Biochemist: The target is a DUF4178 domain-containing protein from Marinobacter.

Target sequence: MVLDGKTFQSRLGPKGEPADIDDRLVFRDGLFVSEECERRCGYAPAKYWVRVEGERIQMMAEAPCLNADAVIVWRGTVTGDEIEGTYTWVNKRWYWTFEKEFWFKG

Starting minibinder: NLSQAEKEAIARRMLAPHLREAQAVNEEINRMGSMAAVEIEGQRLVDEIDAKFAELMREIFRLLGLPPDQ

Co-folded model of the target and the binder:
């Protein structure tokens, strides 16, 4: 997979606010994981997808929470040695989708 | 006897107050300042309102002559 073997030392935070967590984002063997989120809530490594757009690589991953019925959706853009994007806590119900979006960069 | 359209209208009317509550829960989640708060308190609020919707759906099925969902 095109990002396999890459790691990014990233900062994470609420959208529109300063970063509140340092993290390491790892791409390996076709899987993506946020080490802080894995440690904190059991978001296991998840399959990721990419779309190459010139010198930018778009990525997406959906990481189910092993300890709850929520998913974190990761969407990022890799440019050179840097990645940035959003991760969103999503709790989907038939009557409503509850969600909160956060940002990351590194 | 109620038509399908009348049954749907009754259900929609009964759901509306709970949908406003769901919107309020979503707004509360968006005021939370950390992922940890969302994962703990936000999840608890969702579980609470989910139970209210389950109870409401049982009542709707009962009023409309449908078997309870089990």
């Amino acid at each position: 997979m095109v990002l396999d073997g890459k790691t990014f030392q990233s900062r994470l935070g609420p959208k529109g606010e300063p970063a509140d967590i340092d993290d390491r984002l790892v791409f390996r063997d076709g899987l993506f994981v946020s080490e802080e989120c894995e440690r904190r809530c059991g978001y296991a490594p998840a399959k990721y997808w990419v779309r190459v757009e010139g010198e930018r690589i778009q990525m997406m991953a959906e990481a189910p929470c092993l300890n709850a019925d929520a998913v974190i959706v990761w969407r990022g853009t890799v440019t050179g040695d840097e990645i940035e994007g959003t991760y969103t806590w999503v709790n989907k119900r038939w009557y409503w989708t509850f969600e909160k979006e956060f940002w990351f960069k590194g | 006897n109620l038509s399908q359209a009348e049954k749907e209208a009754i259900a929609r009317r009964m759901l509306a107050p709970h949908l406003r509550e769901a919107q309020a829960v979503n707004e509360e989640i968006n005021r939370m300042g950390s992922m940890a708060a969302v994962e703990i308190e936000g999840q608890r609020l969702v579980d609470e309102i989910d139970a209210k919707f389950a109870e409401l759906m049982r009542e709707i099925f009962r009023l409309l002559g449908l078997p309870p969902d089990q």

Structural biologist: Every structure and binding effect we discuss is inferred by computation rather than measured.

Biochemist: Is the V25A/M35F/I49M variant worse at binding than the starting design?

Structural biologist: No, it's predicted to be better, and it becomes the template, the best design so far, on which further substitutions are made. In binder helix 2, F35 keeps methionine's contacts with target I72, Y87, W89 and F102 and adds R40. M49 lies against target Y95 and F98, which isoleucine only grazes, while A25 in helix 1 largely gives up valine's contact with F98. Fuller coverage of these aromatic patches may explain the gain, but no single substitution can take the credit.

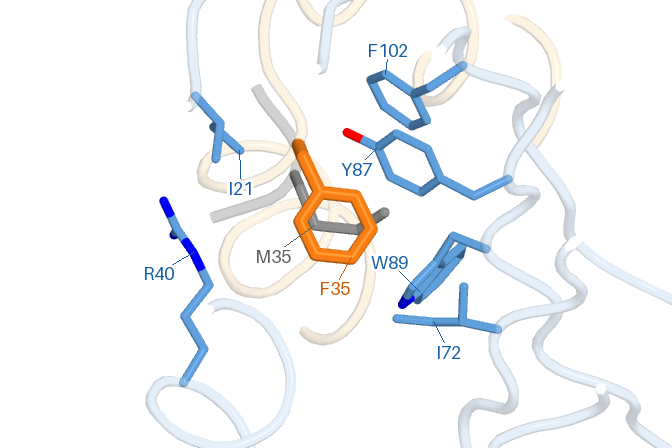
M35F beside target I72, Y87, W89 and F102, with the old side chain gray, the new one orange and target residues blue. The close-ups each come from a single predicted structure, whose polar contacts are dashed; the text follows the consensus of the predictions, so the two can differ.

Biochemist: Would a colleague be justified in thinking that R13E binds more poorly than the template?

Structural biologist: No, predicted binding is comparable, so the template stays. Neither arginine nor glutamate at this helix 1 position makes a lasting contact with the target, which probably explains why reversing the charge matters so little.

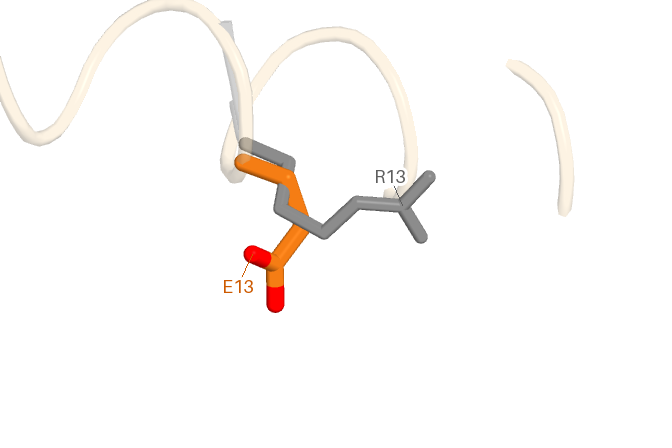
R13E, with no target residue close enough to be drawn.

Biochemist: Should I expect G33F/V46E/M49F to leave binding intact, or change it?

Structural biologist: Expect a large change for the worse. Binder V46 rests against target N91, R93 and F98. Glutamate forms a salt bridge with R93 but loses the other contacts and approaches the target's negatively charged D69, so repulsion may contribute. In the binder's loop, F33 reaches target E17, while F49 keeps methionine's partners. Binder N30 also loses its hydrogen bond to the backbone of target E99.

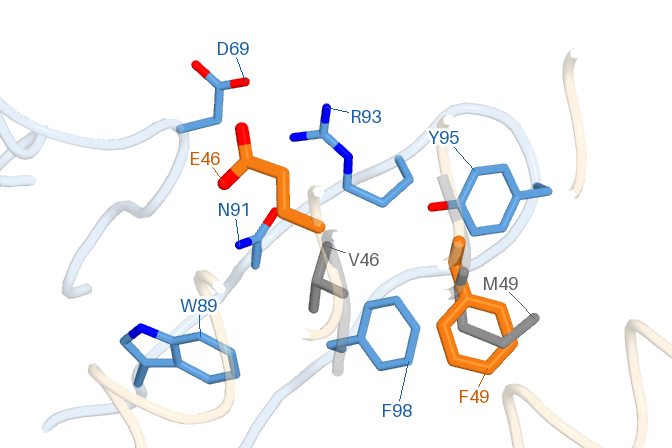
V46E and M49F with target D69, R93, Y95 and F98.

Biochemist: After L15M, does binding to the target go down?

Structural biologist: No, it stays level in the predictions. Methionine in helix 1 settles against target W94, which leucine only brushes, but the closer contact brings no evident benefit, and the template keeps L15.

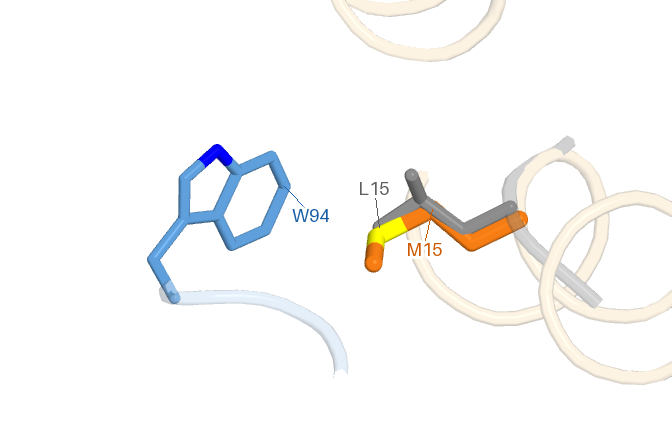
L15M beside target W94.

Biochemist: Does M32R/Q43E weaken binding?

Structural biologist: Yes, it's predicted to. E43 in helix 2 keeps glutamine's hydrogen bond to target N91 and adds contact with A68 and W89. In the loop, where M32 only skims target K100, R32 hydrogen-bonds to it through the binder backbone. These gains don't explain the decline. Partly burying a new charge at binder position 43 could be costly, but that substitution isn't tested alone.

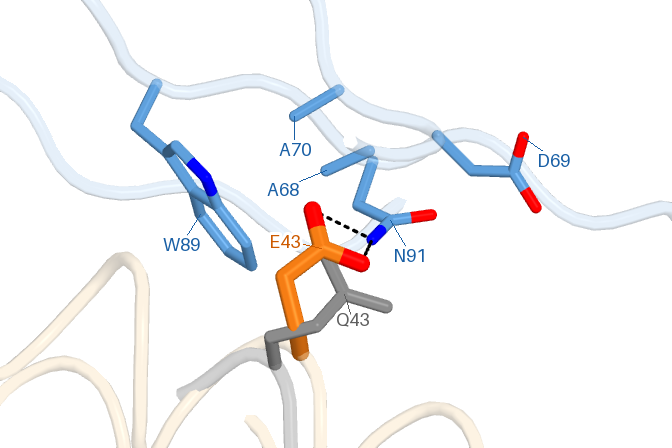
Q43E with target A68, D69, W89 and N91.

Biochemist: Is the N30Q/M49E/F61Y variant a worse binder than the template?

Structural biologist: No, they're predicted to be comparable, and the template stands. Q30 keeps the backbone hydrogen bond to target K100 but loses asparagine's packing there and its bond to the E99 backbone. E49 still lies along target Y95 and F98, perhaps using the nonpolar stem it shares with methionine. Neither ring at binder position 61 steadily touches the target.

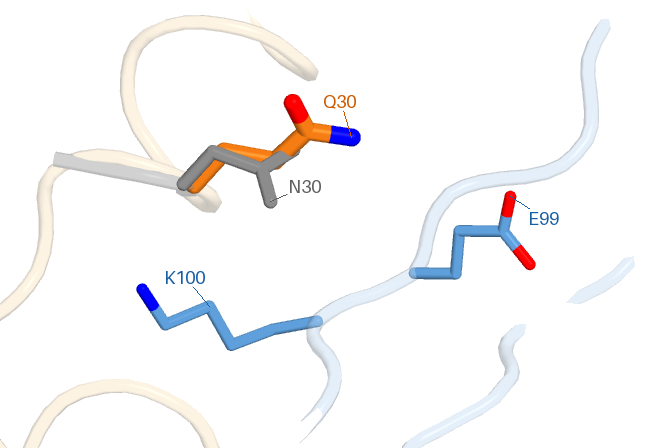
N30Q beside target E99 and K100.

Biochemist: Is it fair to suspect that A22Y/F35L/M49L binds more poorly than the template?

Structural biologist: Yes, its computed binding is weaker. L35 loses phenylalanine's contacts with target I72 and Y87, suggesting that it underfills that hydrophobic patch. Y22 in helix 1 retains target Y95 and W96 but loses alanine's contact with F98, while L49 keeps methionine's partners. Either loss could matter, as could binder N30 letting go of the target's E99 backbone.

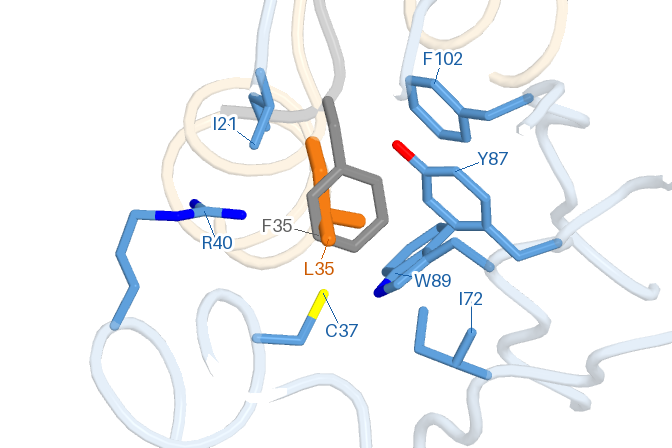
F35L among target R40, I72, Y87, W89 and F102.

Biochemist: Would you expect G33P/E39Q to preserve binding or alter it?

Structural biologist: I'd expect it to alter binding for the better, and this variant becomes the template. Binder E39 in helix 2 forms a salt bridge with target R40. Glutamine trades that for packing against target C41 and Y43 and hydrogen bonds to Y43 and W89. An amide both donates and accepts hydrogen bonds and is easier to bury than a carboxylate, which may suit this site. P33, like glycine, only grazes target P14 and D20, though it could help by stiffening the loop.

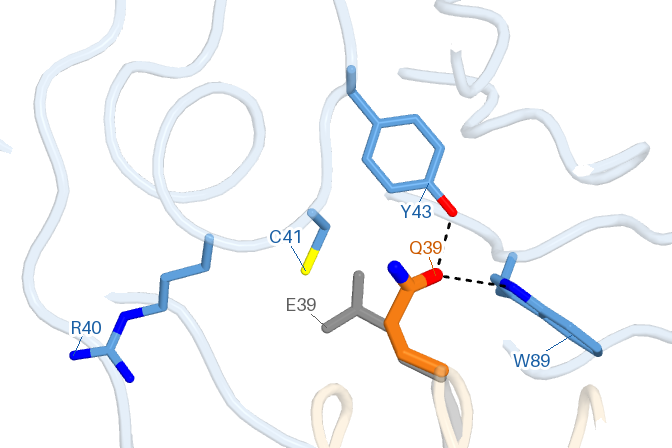
E39Q with target R40, C41, Y43 and W89.

Biochemist: With N26Q, does binding drop?

Structural biologist: No, modelled binding holds level, and the template keeps N26. Glutamine in helix 1 preserves the contact with target F98 and the hydrogen bond to the E99 backbone, and also reaches W96. Nearby binder N30 loses its own bond to that backbone, so gains and losses may cancel.

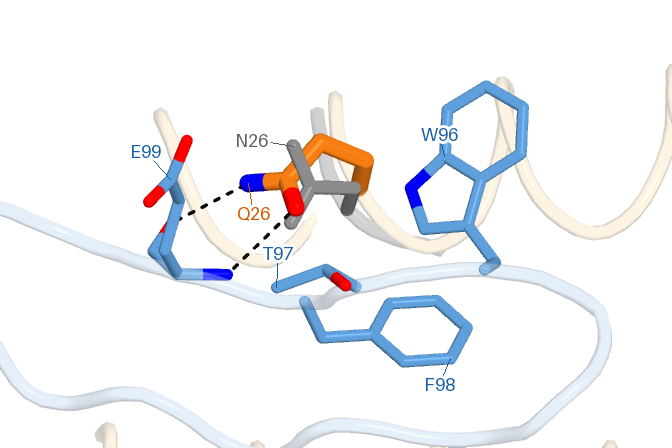
N26Q beside target W96, F98 and E99.

Biochemist: Does N26P/V46F/M57R weaken binding?

Structural biologist: Yes, greatly, according to the predictions. P26 loses asparagine's hydrogen bond to the target's E99 backbone, and proline, lacking a backbone NH, may distort helix 1. Consistent with that, binder A22 and Q23 lose contact with target W96. F46 adds target W89 and W96 to valine's partners, though its bulk could be crowding the interface. R57 touches target W94 as methionine does.

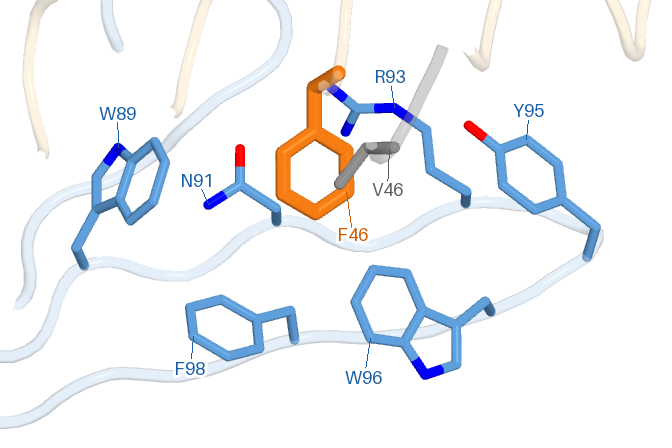
V46F among target W89, N91, R93, W96 and F98.

Biochemist: Is N30Y/Q39N/V46I worse at binding than the template?

Structural biologist: Yes, it's predicted to be far worse. Y30 loses asparagine's hydrogen bond to the target's E99 backbone, and the shorter N39 keeps the bond to target Y43 but not to W89. I46 gains contact with target W89, while binder M49 loses target F98. The missing hydrogen bonds are plausible causes, although the comparable N26Q variant also lacks the one from position 30.

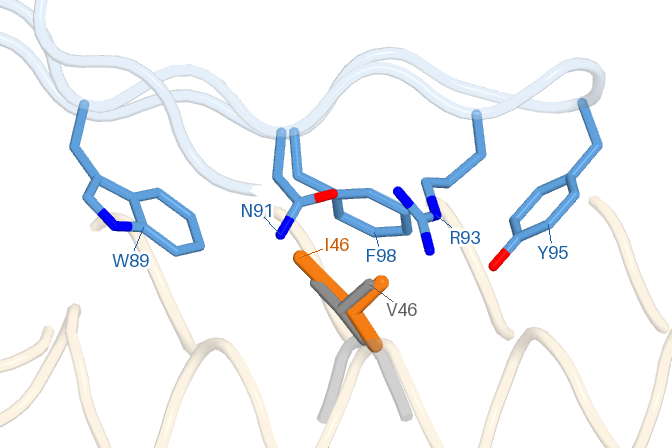
V46I with target W89, N91, R93 and F98.

Biochemist: Suppose a colleague thinks G42L binds more poorly than the template. Would you agree?

Structural biologist: Yes, predicted binding falls sharply. G42 in helix 2 makes only glancing contact with target W89. Leucine presses against that ring, but binder V38 loses its contact with it, and binder N30 loses its bond to the target's E99 backbone. I infer that having no side chain here lets the helix sit close.

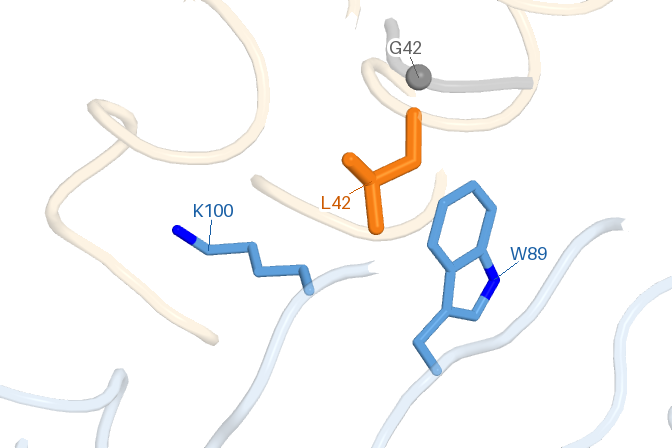
G42L beside target W89 and K100.

Biochemist: Should I expect A22V/A25F/F35Y to leave binding as it is, or change it?

Structural biologist: Expect it to become much weaker. V22 keeps alanine's aromatic partners, and F25 still hardly reaches target F98. Y35 hydrogen-bonds to target Y43, which phenylalanine simply rests against. Meanwhile binder Q39 loses its packing against Y43, and binder N26 its bond to the target's E99 backbone. The larger side chains may disturb their neighbours, but the contacts don't identify a culprit.

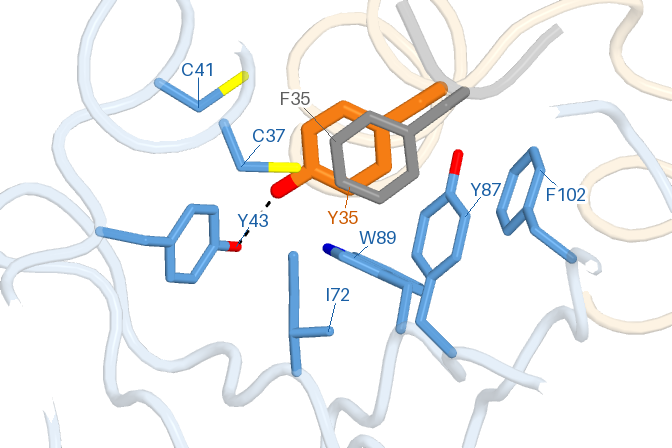
F35Y among target Y43, I72, Y87, W89 and F102.

Biochemist: After I29H/Q43I, does binding go down?

Structural biologist: Yes, a long way in the predictions. I43 cannot make glutamine's hydrogen bond to target N91 and only brushes A68 and W89. H29 in helix 1 keeps isoleucine's contacts with target W89 and F98 and adds E99 and K100, but it puts a polar ring against a hydrophobic surface. Both substitutions may be chemically mismatched to their sites.

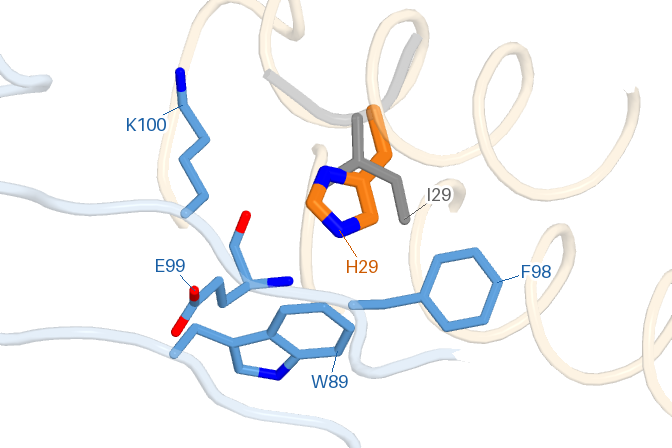
I29H with target W89, F98, E99 and K100.

Biochemist: Does A22Q weaken binding?

Structural biologist: Yes, the computed loss is large. Binder A22 nestles among target Y95, W96 and F98, and glutamine loses the contact with F98. Since this substitution comes alone, the position clearly matters. The aromatic cluster probably accommodates a methyl group much more readily than a long polar side chain.

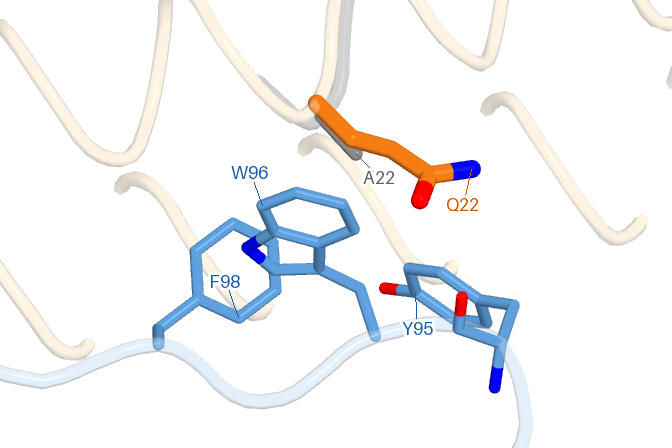
A22Q beside target Y95, W96 and F98.

Biochemist: Is the A36F variant worse at binding than the template?

Structural biologist: No, it's predicted to be better, and it becomes the template. Alanine at this helix 2 position has no steady target contact, whereas phenylalanine reaches target I21, R40 and C41. The ring probably extends the interface over nonpolar surface, including the arginine's stem. Binder M32 also gains a backbone hydrogen bond to target K100.

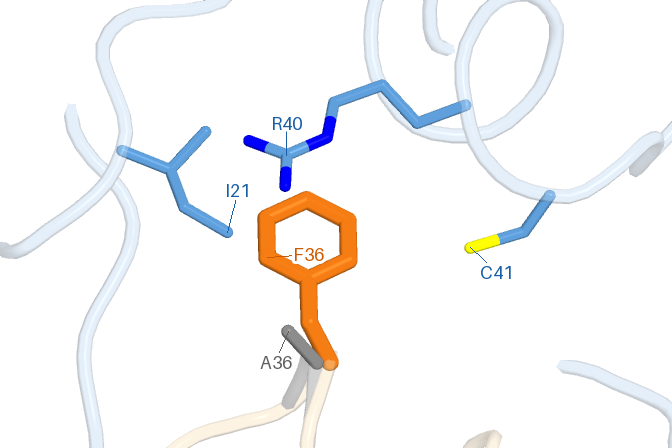
A36F with target I21, R40 and C41.

Biochemist: In your opinion, does Q39R/Q43N bind more poorly than the template?

Structural biologist: Yes, modelled binding is poorer. R39 keeps contact with target C41 and finds a hydrogen bond to the L66 backbone, but gives up glutamine's bonds to Y43 and W89. N43 still bonds to target N91. That points toward binder position 39, although the substitutions aren't tested separately.

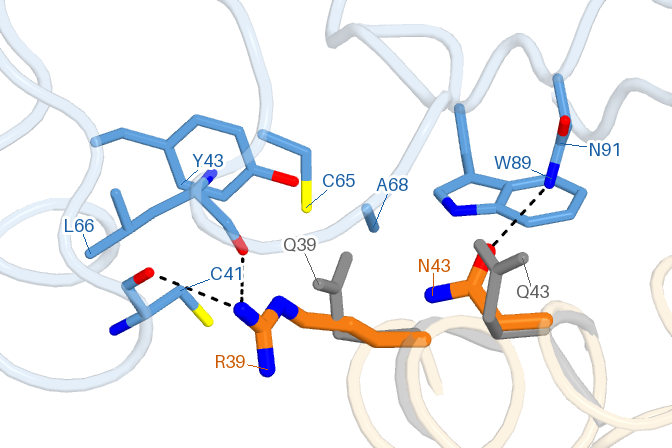
Q39R and Q43N with target C41, Y43, L66, W89 and N91.

Biochemist: Should I expect D69S in the binder to leave binding intact, or change it?

Structural biologist: Expect it to stay intact, so the template is unchanged. Neither residue in this loop near the binder's C-terminus steadily contacts the target. Elsewhere, binder H18 gains contact with target Y95 and binder M57 loses target W94, with no apparent net effect.

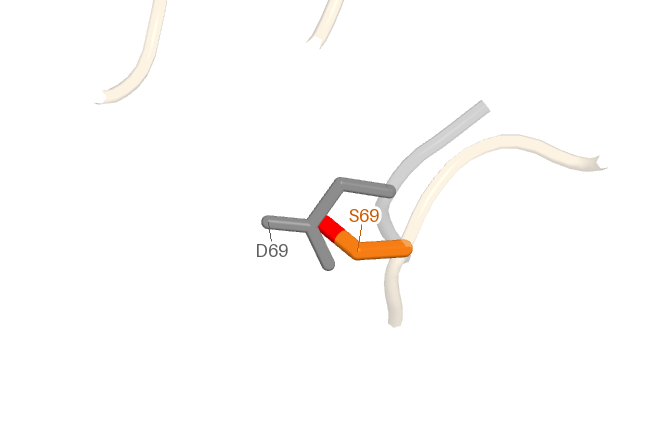
Binder D69S, with no target residue close enough to be drawn.

Biochemist: Which design comes out best overall?

Structural biologist: The one carrying V25A/G33P/M35F/A36F/E39Q/I49M. It is predicted to bind far better than the starting design, and its interface is modelled with confidence.

Final sequence: NLSQAEKEAIARRMLAPHLREAQAANEEINRMPSFFAVQIEGQRLVDEMDAKFAELMREIFRLLGLPPDQ

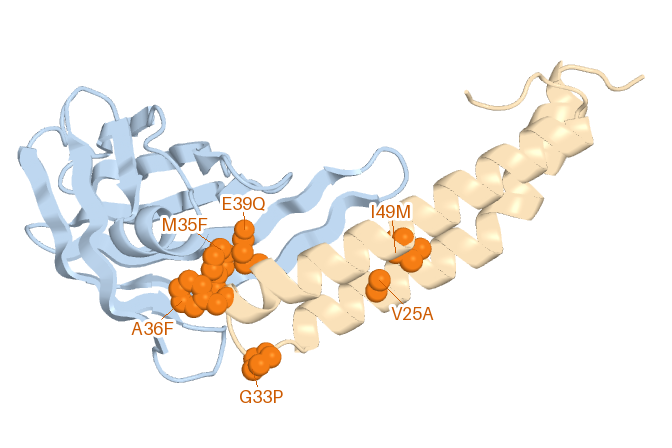
The whole final complex, with the target pale blue, the binder pale orange and side chains that differ from the start as orange spheres.

Biochemist: So what does this target want from a binder?

Structural biologist: The predictions favor hydrophobic side chains closely fitted to its aromatic surface. Binder F35 covers the patch around target I72, Y87, W89 and F102, and F36 extends it toward I21 and C41, the only gain traced to a single substitution. Binder I29, V46 and M49 surround target F98, while F53 and M57 meet W94. Small residues are favored at binder A22 and G42, where space appears tight.

They also favor well-placed polar groups: binder N26 and N30 bonding to the target's E99 backbone, Q39 to target Y43 and W89, Q43 to target N91, and D50, which is never varied, pairing with target R93. Binder positions 13, 61 and 69 tolerate the substitutions tried.

The clearest things to avoid are a long polar side chain at binder position 22 and bulk at 42. Less certainly, because those substitutions come in groups, the predictions disfavor proline at 26, histidine at 29, acidic residues at 43 or 46, larger residues at 46, and replacing F35 or Q39. Several variants add contacts yet are predicted to bind worse, so a new contact seems most useful when it leaves the existing packing and hydrogen bonds in place.